The target is a cupin domain-containing protein from Enterobacterales, possibly a single domain of it. Its site spans strands, loops and helical segments, mixing hydrophobic side chains with charged ones.

Target sequence: MIKAFSKEIAKALVDPLVGIGIAELAKGKALNSFGTRIAAGKKVGCHAHFHGEEWYIILAGRGRMYLGDVENQKLVNFRNHNVKQGDIFCIPPGTAHQLQAESQLDLIFLCPNSHLETDRILFPDMC

Starting binder, a nanobody of 118 residues: QVQLVETGGGLVQPGGSLKLSCAASGSISRFLSVGWYRQAPGKQRELVATMGLFFGTASEDSVKGRFTISRDNAKNTVYLQMNSLKPEDTAVYYCNARKIGDSNKEYWGQGTQVTVSS

Predicted structure:
């Protein structure tokens, strides 16, 4: 029911080649929440969704969010933003995104079930 | 509990190819990560390639460009395509999976032998 980020992320298994820990947090019918800790310099995979939104809440550290809009199976309108502790933002459907940590980066993200299954399309790295 | 069963190992000449399969007894669609480790005689088990739900793929430098990890969620199967095999790739290859919601729980297969020899 109630989950503590610091407690759950401490249990997360981390592959040294990857440098990312992920812990399932509170789970609802419509949304899942995940705690994530990204080691400095590491990045998540570039991907997009075509239904639903993905919300990010930065808890500690700093990083860079890379964005591109999907048109005809290609990425256009490339842009990026610094993200830091206290930031919250929403990734709409059709926008590919890739988060890179500059320092150790702690965050929570929220997504519907489909983003973990069929509605998750990979793209080449933007960073 | 999830059981993992590897197949596809065997004897192959240098320069040859093999495709390993890891069949899971249950759904793999929500696995946090799936990966392949290997252990040569007298050596420690080492990560070869891994695929994460959220981080894409990663592989050890010595296999980059030669080995490709993939998965088929409909068949609950993870693959390792191994090309340009070298004698140094000789090892027992193990499938590993980490499931969402059980951060301390790993699953291991029994291993499949890959031997690269002329």
């Amino acid at each position: 029911m109630i989950k503590a980020f610091s407690k759950e992320i401490a249990k997360a298994l981390v592959d040294p080649l990857v440098g990312i820990g992920i812990a399932e947090l509170a789970k609802g019918k419509a949304l899942n929440s995940f705690g994530t800790r990204i080691a400095a310099g590491k990045k998540v995979g570039c991907h997009a969704h075509f239904h639903g939104e993905e919300w990010y809440i930065i808890l500690a550290g700093r990083g860079r969010m890379y964005l591109g809009d999907v048109e005809n199976q290609k990425l256009v309108n490339f842009r990026n933003h610094n993200v830091k502790q206290g930031d919250i933002f929403c990734i709409p459907p059709g926008t590919a995104h890739q988060l890179q940590a500059e320092s150790q980066l702690d965050l929570i993200f929220l997504c519907p079930n489909s983003h973990l299954e069929t509605d998750r399309i990979l793209f080449p790295d933007m960073c | 509990q999830v059981q993992l069963v590897e197949t596809g190992g065997g004897l192959v000449q240098p320069g040859g190819s093999l495709k390993l399969s890891c069949a899971a007894s249950g759904s793999i669609s929500r696995f946090l990560s799936v990966g392949w480790y290997r252990q040569a005689p007298g050596k420690q088990r080492e990560l070869v390639a891994t695929m994460g739900l959220f981080f894409g793929t990663a592989s050890e430098d010595s296999v980059k460009g030669r080995f490709t990890i993939s998965r088929d969620n409909a068949k609950n199967t993870v693959y390792l395509q191994m090309n340009s095999l070298k004698p140094e790739d000789t090892a027992v290859y193990y499938c590993n999976a980490r499931k969402i919601g059980d951060s301390n729980k790993e699953y291991w297969g029994q291993g499949t032998q890959v031997t690269v020899s002329s």

Numbering runs sequentially along each chain and follows no antibody scheme. All structures and outcomes here are computed, not measured in a laboratory.

Initially, the binder's CDR2 loop sets F54 against target I22, F34, F109 and L116, flanked by its own L53 and F55. CDR1 contributes R30 and L32, and CDR3 contributes R98, I100 and E106. Each step alters the incumbent, the best design so far, and its changes are kept only if it ranks higher.

What happens with R30G in CDR1 and I100W in CDR3?

Prediction: The design ranks lower. Glycine gives up a salt bridge to target E117, though it also removes a like charge near K27. Tryptophan keeps target F34 and adds I22 and L116, but the wider contact brings no net benefit.

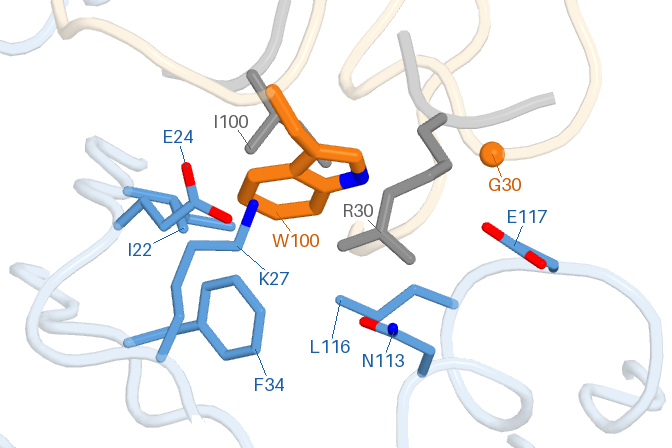
Binder R30G and I100W near target I22, F34 and E117, with old side chains gray, new ones orange and target residues blue. These views use one predicted model apiece and draw its polar contacts as dashes; only those that persist from model to model count as bonds in the text.

How do F55R in CDR2 and R98H in CDR3 fare?

Prediction: They rank far lower. Position 55 leaves the hydrophobic target residues V18 and I20 for L122 and the F123 backbone, and the binder shifts. Histidine still meets target L13, but binder I100 and E106 lose their packing.

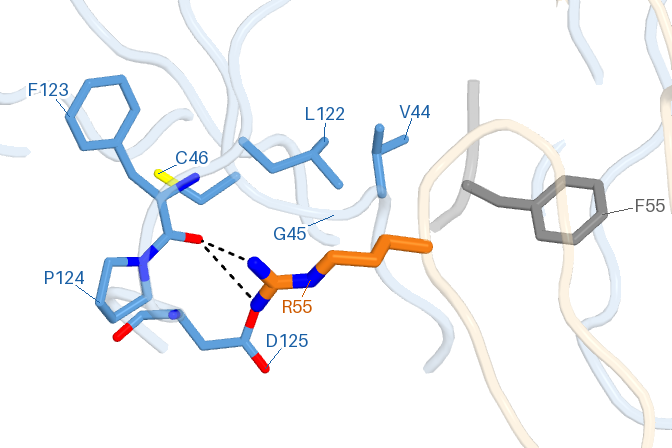
Binder F55R with target G45, L122 and F123.

What about T50I in CDR2 with G101R in CDR3?

Prediction: The ranking is essentially unchanged, so the incumbent stays. Either residue at 50 only grazes target V18. Arginine gains a salt bridge to target E24 and hydrogen bonds to N32 and N113, perhaps offset by repulsion from K27.

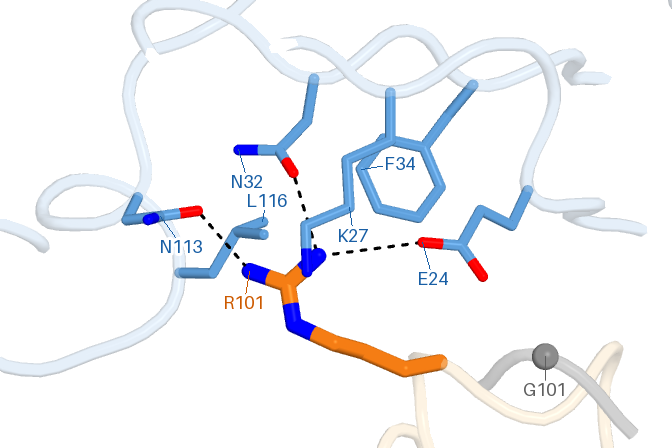
Binder G101R with target E24, K27, N32 and N113.

Suppose CDR2 takes F54W and G56A?

Prediction: The pair underperforms in silico. The larger ring reaches target I20, V44 and H47 but loses F34, F109, L116 and the backbone hydrogen bond to G45, suggesting that it cannot sit where phenylalanine does. Alanine makes no lasting contact, and binder F55 loses its packing.

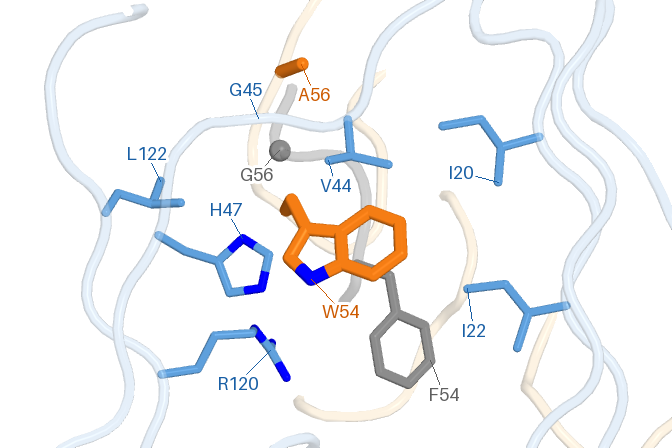
Binder F54W and G56A with target I22, V44, G45 and H47.

Where do L32E in CDR1 and R98W in CDR3 leave the design?

Prediction: It ranks far below the incumbent. Glutamate loses leucine's contact with target I22, a hydrophobic partner ill suited to a charge. Tryptophan lies against target L13 as arginine did, so any cost at 98 is not evident from the contacts.

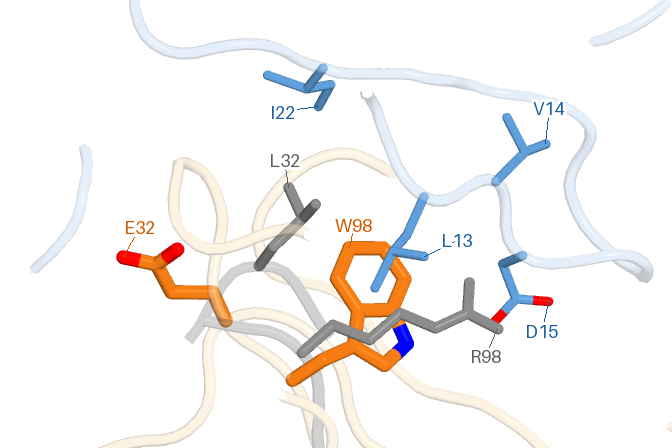
Binder L32E and R98W with target L13, D15 and I22.

What follows from V34M in CDR1 and F55W in CDR2?

Prediction: The design ranks higher, and both changes are kept. Tryptophan retains target V18 and I20 and extends to D15, while binder T50 gains a hydrogen bond to D15 and framework L47 meets target P16. The broader ring plausibly helps, though M34, which like valine has no stable target contact, could act indirectly.

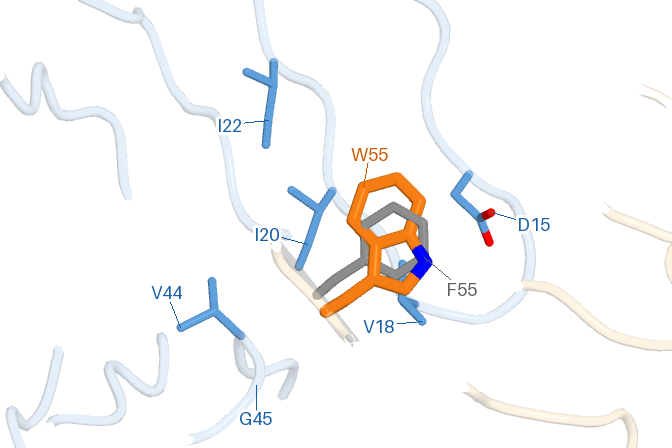
Binder F55W with target D15, V18 and I20.

How does CDR3 respond to G101Y and N104Q?

Prediction: This version outperforms the incumbent in silico and replaces it. Where glycine hardly reached target E24, tyrosine rests against E24, K27 and F34 and hydrogen-bonds to N32, suiting a partly polar, partly hydrophobic patch. Glutamine keeps the contact with target K11 and adds a hydrogen bond to its backbone.

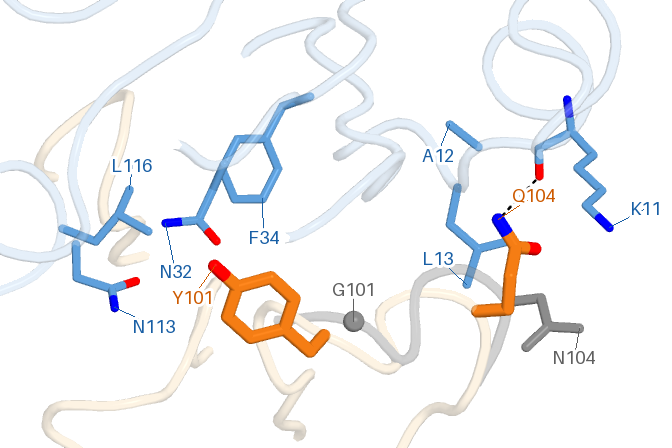
Binder G101Y and N104Q with target K11, N32 and F34.

What if L32G is paired with Y101E?

Prediction: The result ranks lower. Glycine has no side chain to cover target I22. Glutamate loses tyrosine's packing and its bond to target N32, and only skims E24, whose negative charge may repel it.

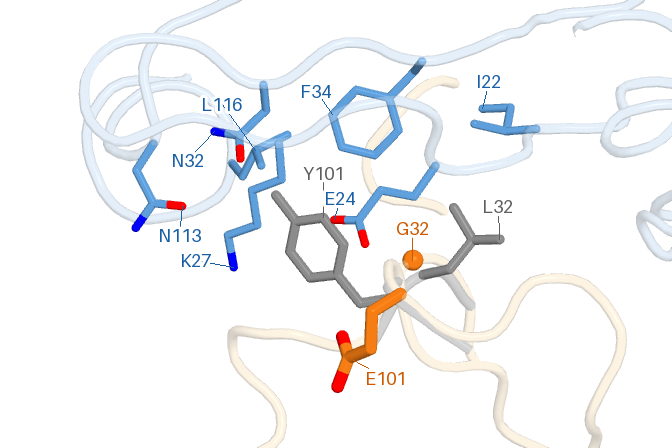
Binder L32G and Y101E with target I22, E24 and N32.

What comes of R98Y and I100M in CDR3?

Prediction: They underperform badly in silico. Tyrosine stays against target L13 but lacks the hydrogen bond that the incumbent's arginine makes to that residue's backbone. Methionine keeps target F34 and loses L116. Either loss could contribute.

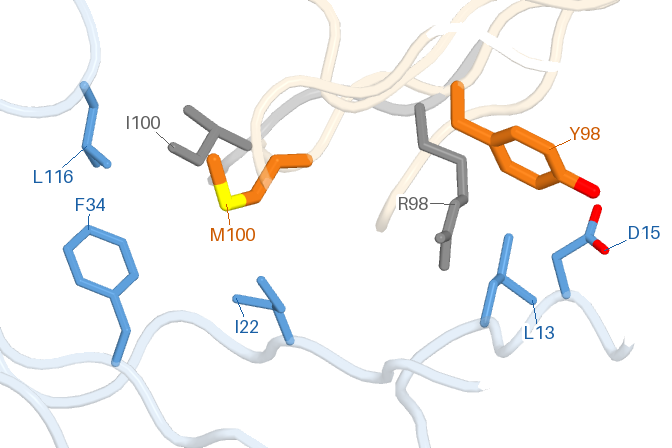
Binder R98Y and I100M with target L13, F34 and L116.

And T50I together with L53R in CDR2?

Prediction: The design ranks much lower. Isoleucine cannot make the hydrogen bond that T50 now offers target D15, and binder W55 also loses D15. Arginine preserves leucine's contacts and adds hydrogen bonds to the target backbone from H115 to E117, but brings positive charge close to R120, a possible penalty.

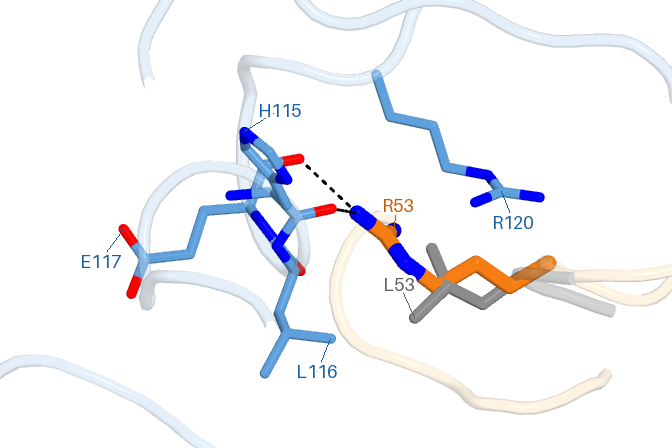
Binder L53R with target H115, L116, E117 and R120.

How do L53P and Y101D compare with the incumbent?

Prediction: They rank lower. Proline, which constrains the backbone and has no amide hydrogen, loses the hydrogen bond to target R120 and most contact with L116 and R120. Aspartate trades tyrosine's broad contacts for a faint touch on target E24.

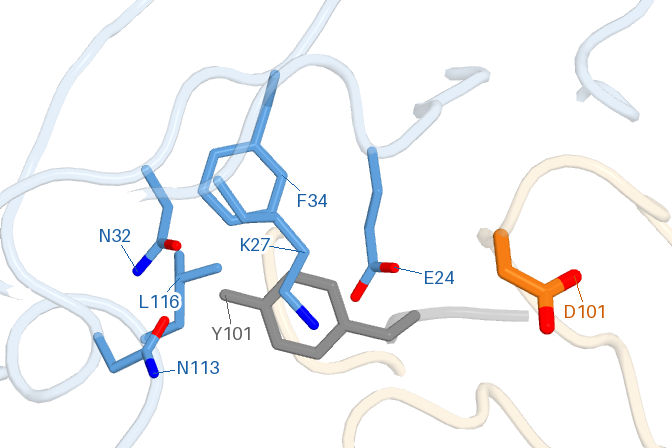
Binder Y101D with target E24, K27, N32 and F34.

What do S59V, at the end of CDR2, and I100L do?

Prediction: Together they rank higher and are carried forward. Valine, like serine, only brushes target L17. Leucine keeps target F34 and exchanges L116 for E24, while binder L53 stops packing against target R120. These contacts do not explain the gain.

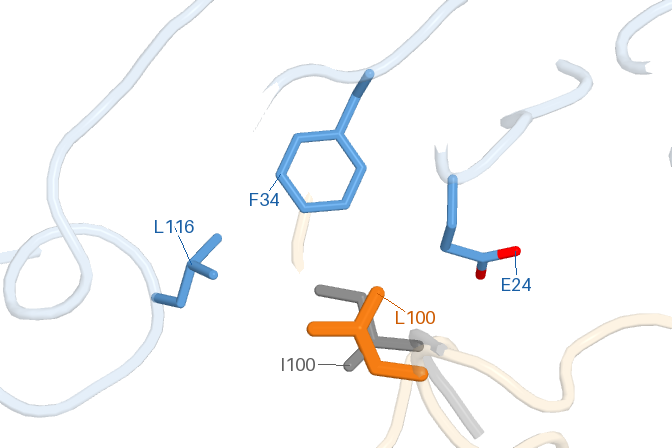
Binder I100L with target E24, F34 and L116.

What is the effect of L32Y with Q104L?

Prediction: The variant underperforms in silico. Tyrosine still meets target I22, but leucine at 104 nearly loses K11. Binder R98 also loses its hydrogen bond to target L13, and binder L100 leaves target F34, suggesting a disturbed CDR3.

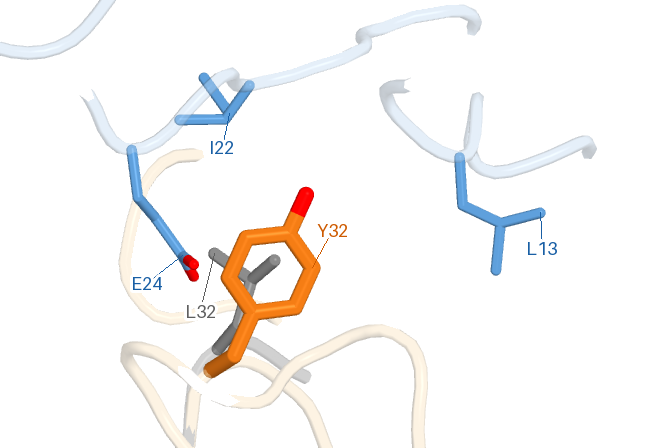
Binder L32Y with target L13, I22 and E24.

Suppose S29A in CDR1 accompanies F54Y?

Prediction: This ranks lower. Tyrosine keeps the backbone bond to target G45 but loses F34 and L116, perhaps because its hydroxyl fits poorly among hydrophobic residues. Alanine drops serine's marginal contact with target L116.

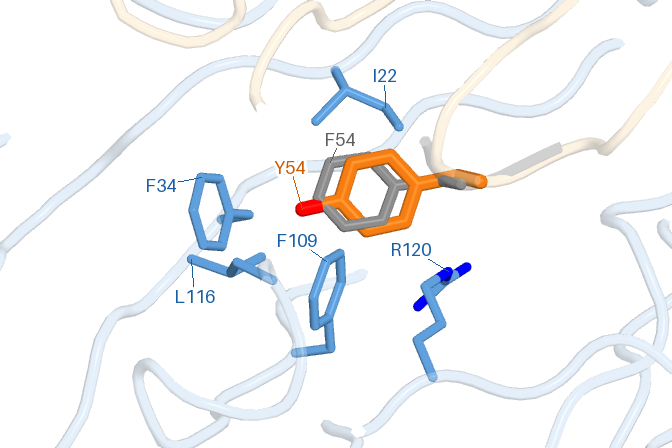
Binder F54Y with target I22, F34, F109 and L116.

How does CDR2 fare with L53S and F54V?

Prediction: The design ranks far lower. Both backbone hydrogen bonds survive, but serine loses target L116, and valine meets I22 and V44 without reaching F34, F109, L116 or R120. Backbone bonding apparently cannot replace the lost hydrophobic packing.

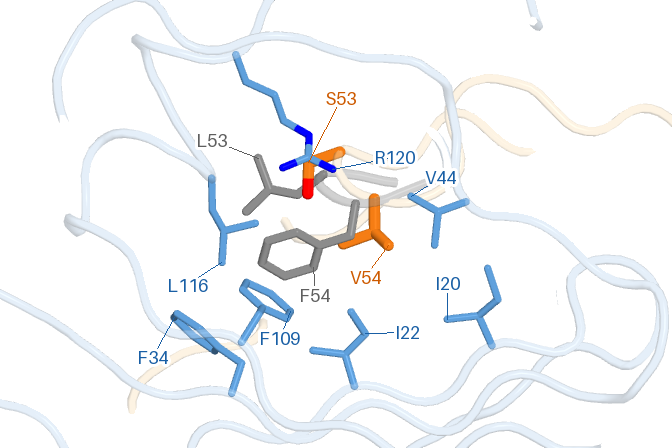
Binder L53S and F54V with target I22, F34, F109 and L116.

What about L100Y and D102E in CDR3?

Prediction: They underperform the incumbent in silico. Tyrosine keeps target F34 and swaps E24 for L116, while neither residue at 102 engages the target. Binder F54 loses target F34, and binder Y101 loses target K27 and N32, so the new ring may crowd its neighbours.

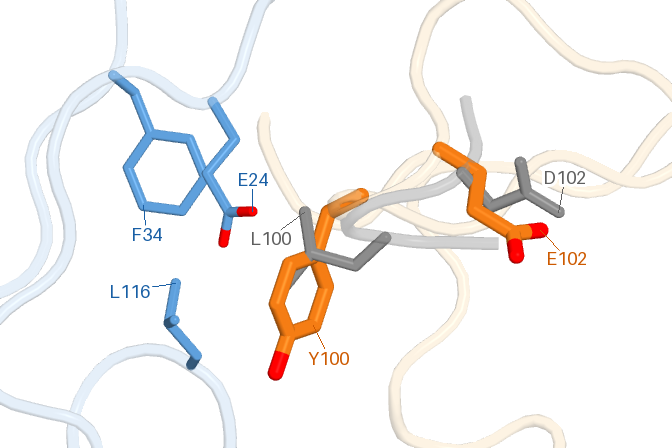
Binder L100Y and D102E with target E24, F34 and L116.

Where do Y101S and S103R place the design?

Prediction: It ranks lower. Serine seems too short to span target E24, K27, N32 and F34 as tyrosine does. Arginine at 103 gives up a hydrogen bond to target E24 and sits near the similarly charged K11.

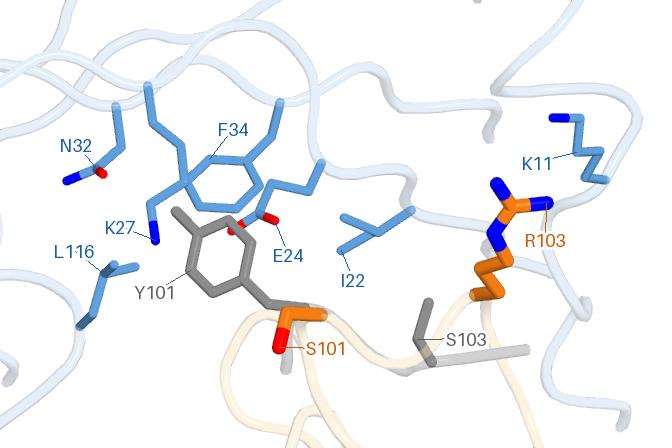
Binder Y101S and S103R with target K11, E24, K27 and N32.

What happens when CDR3 takes L100W and Y101W?

Prediction: The pair ranks below the incumbent. W100 keeps target F34 and trades E24 for I22 and L116, while W101 packs widely but lacks the hydrogen bond to N32. Binder L32 loses target I22, and binder F54 loses target F34 and L116, suggesting that W100 competes for surface already covered.

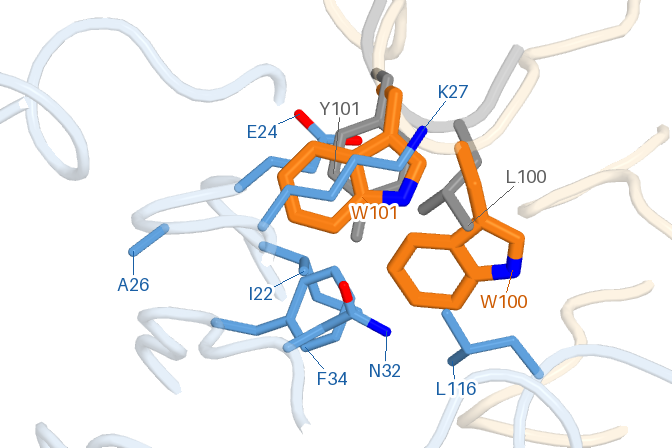
Binder L100W and Y101W with target I22, N32, F34 and L116.

The best design overall carries V34M, F55W, S59V, I100L, G101Y and N104Q. It ranks far higher than the start, and its interface is predicted with confidence.

Final sequence: QVQLVETGGGLVQPGGSLKLSCAASGSISRFLSMGWYRQAPGKQRELVATMGLFWGTAVEDSVKGRFTISRDNAKNTVYLQMNSLKPEDTAVYYCNARKLYDSQKEYWGQGTQVTVSS

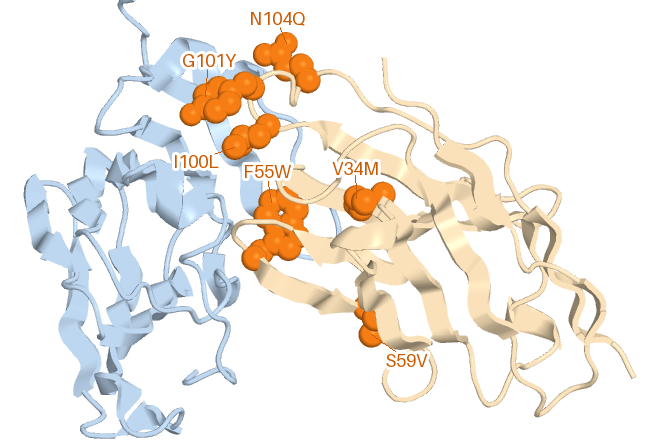
The whole final complex, with the target pale blue, the binder pale orange and side chains that differ from the start as orange spheres.

What does this target want from a binder?

Changes came in pairs, so preferences at single positions are inferences. The predictions favor a hydrophobic centre in CDR2: phenylalanine at 54 against target I22, F34, F109 and L116, leucine at 53 on L116, and tryptophan at 55 across D15, V18 and I20. Nearby, they favor leucine at 32 on target I22 and threonine at 50 bonded to D15, although isoleucine at 50 was tolerated before that bond appeared.

In CDR3, they favor arginine at 98 against target L13, a moderately sized leucine at 100 on F34, and tyrosine at 101, which combines ring packing with a hydrogen bond to N32. Neutral polar residues at 103 and 104 suit target E24 and K11.

The predictions disfavor shrinking or enlarging binder F54, replacing R98 with a ring, placing aromatics at 100, and putting small or acidic residues at 101. They also caution against charges facing hydrophobic patches, and positive charge beside target K11 or R120. Added bulk appears most useful where it reaches uncovered surface and leaves neighbouring contacts intact.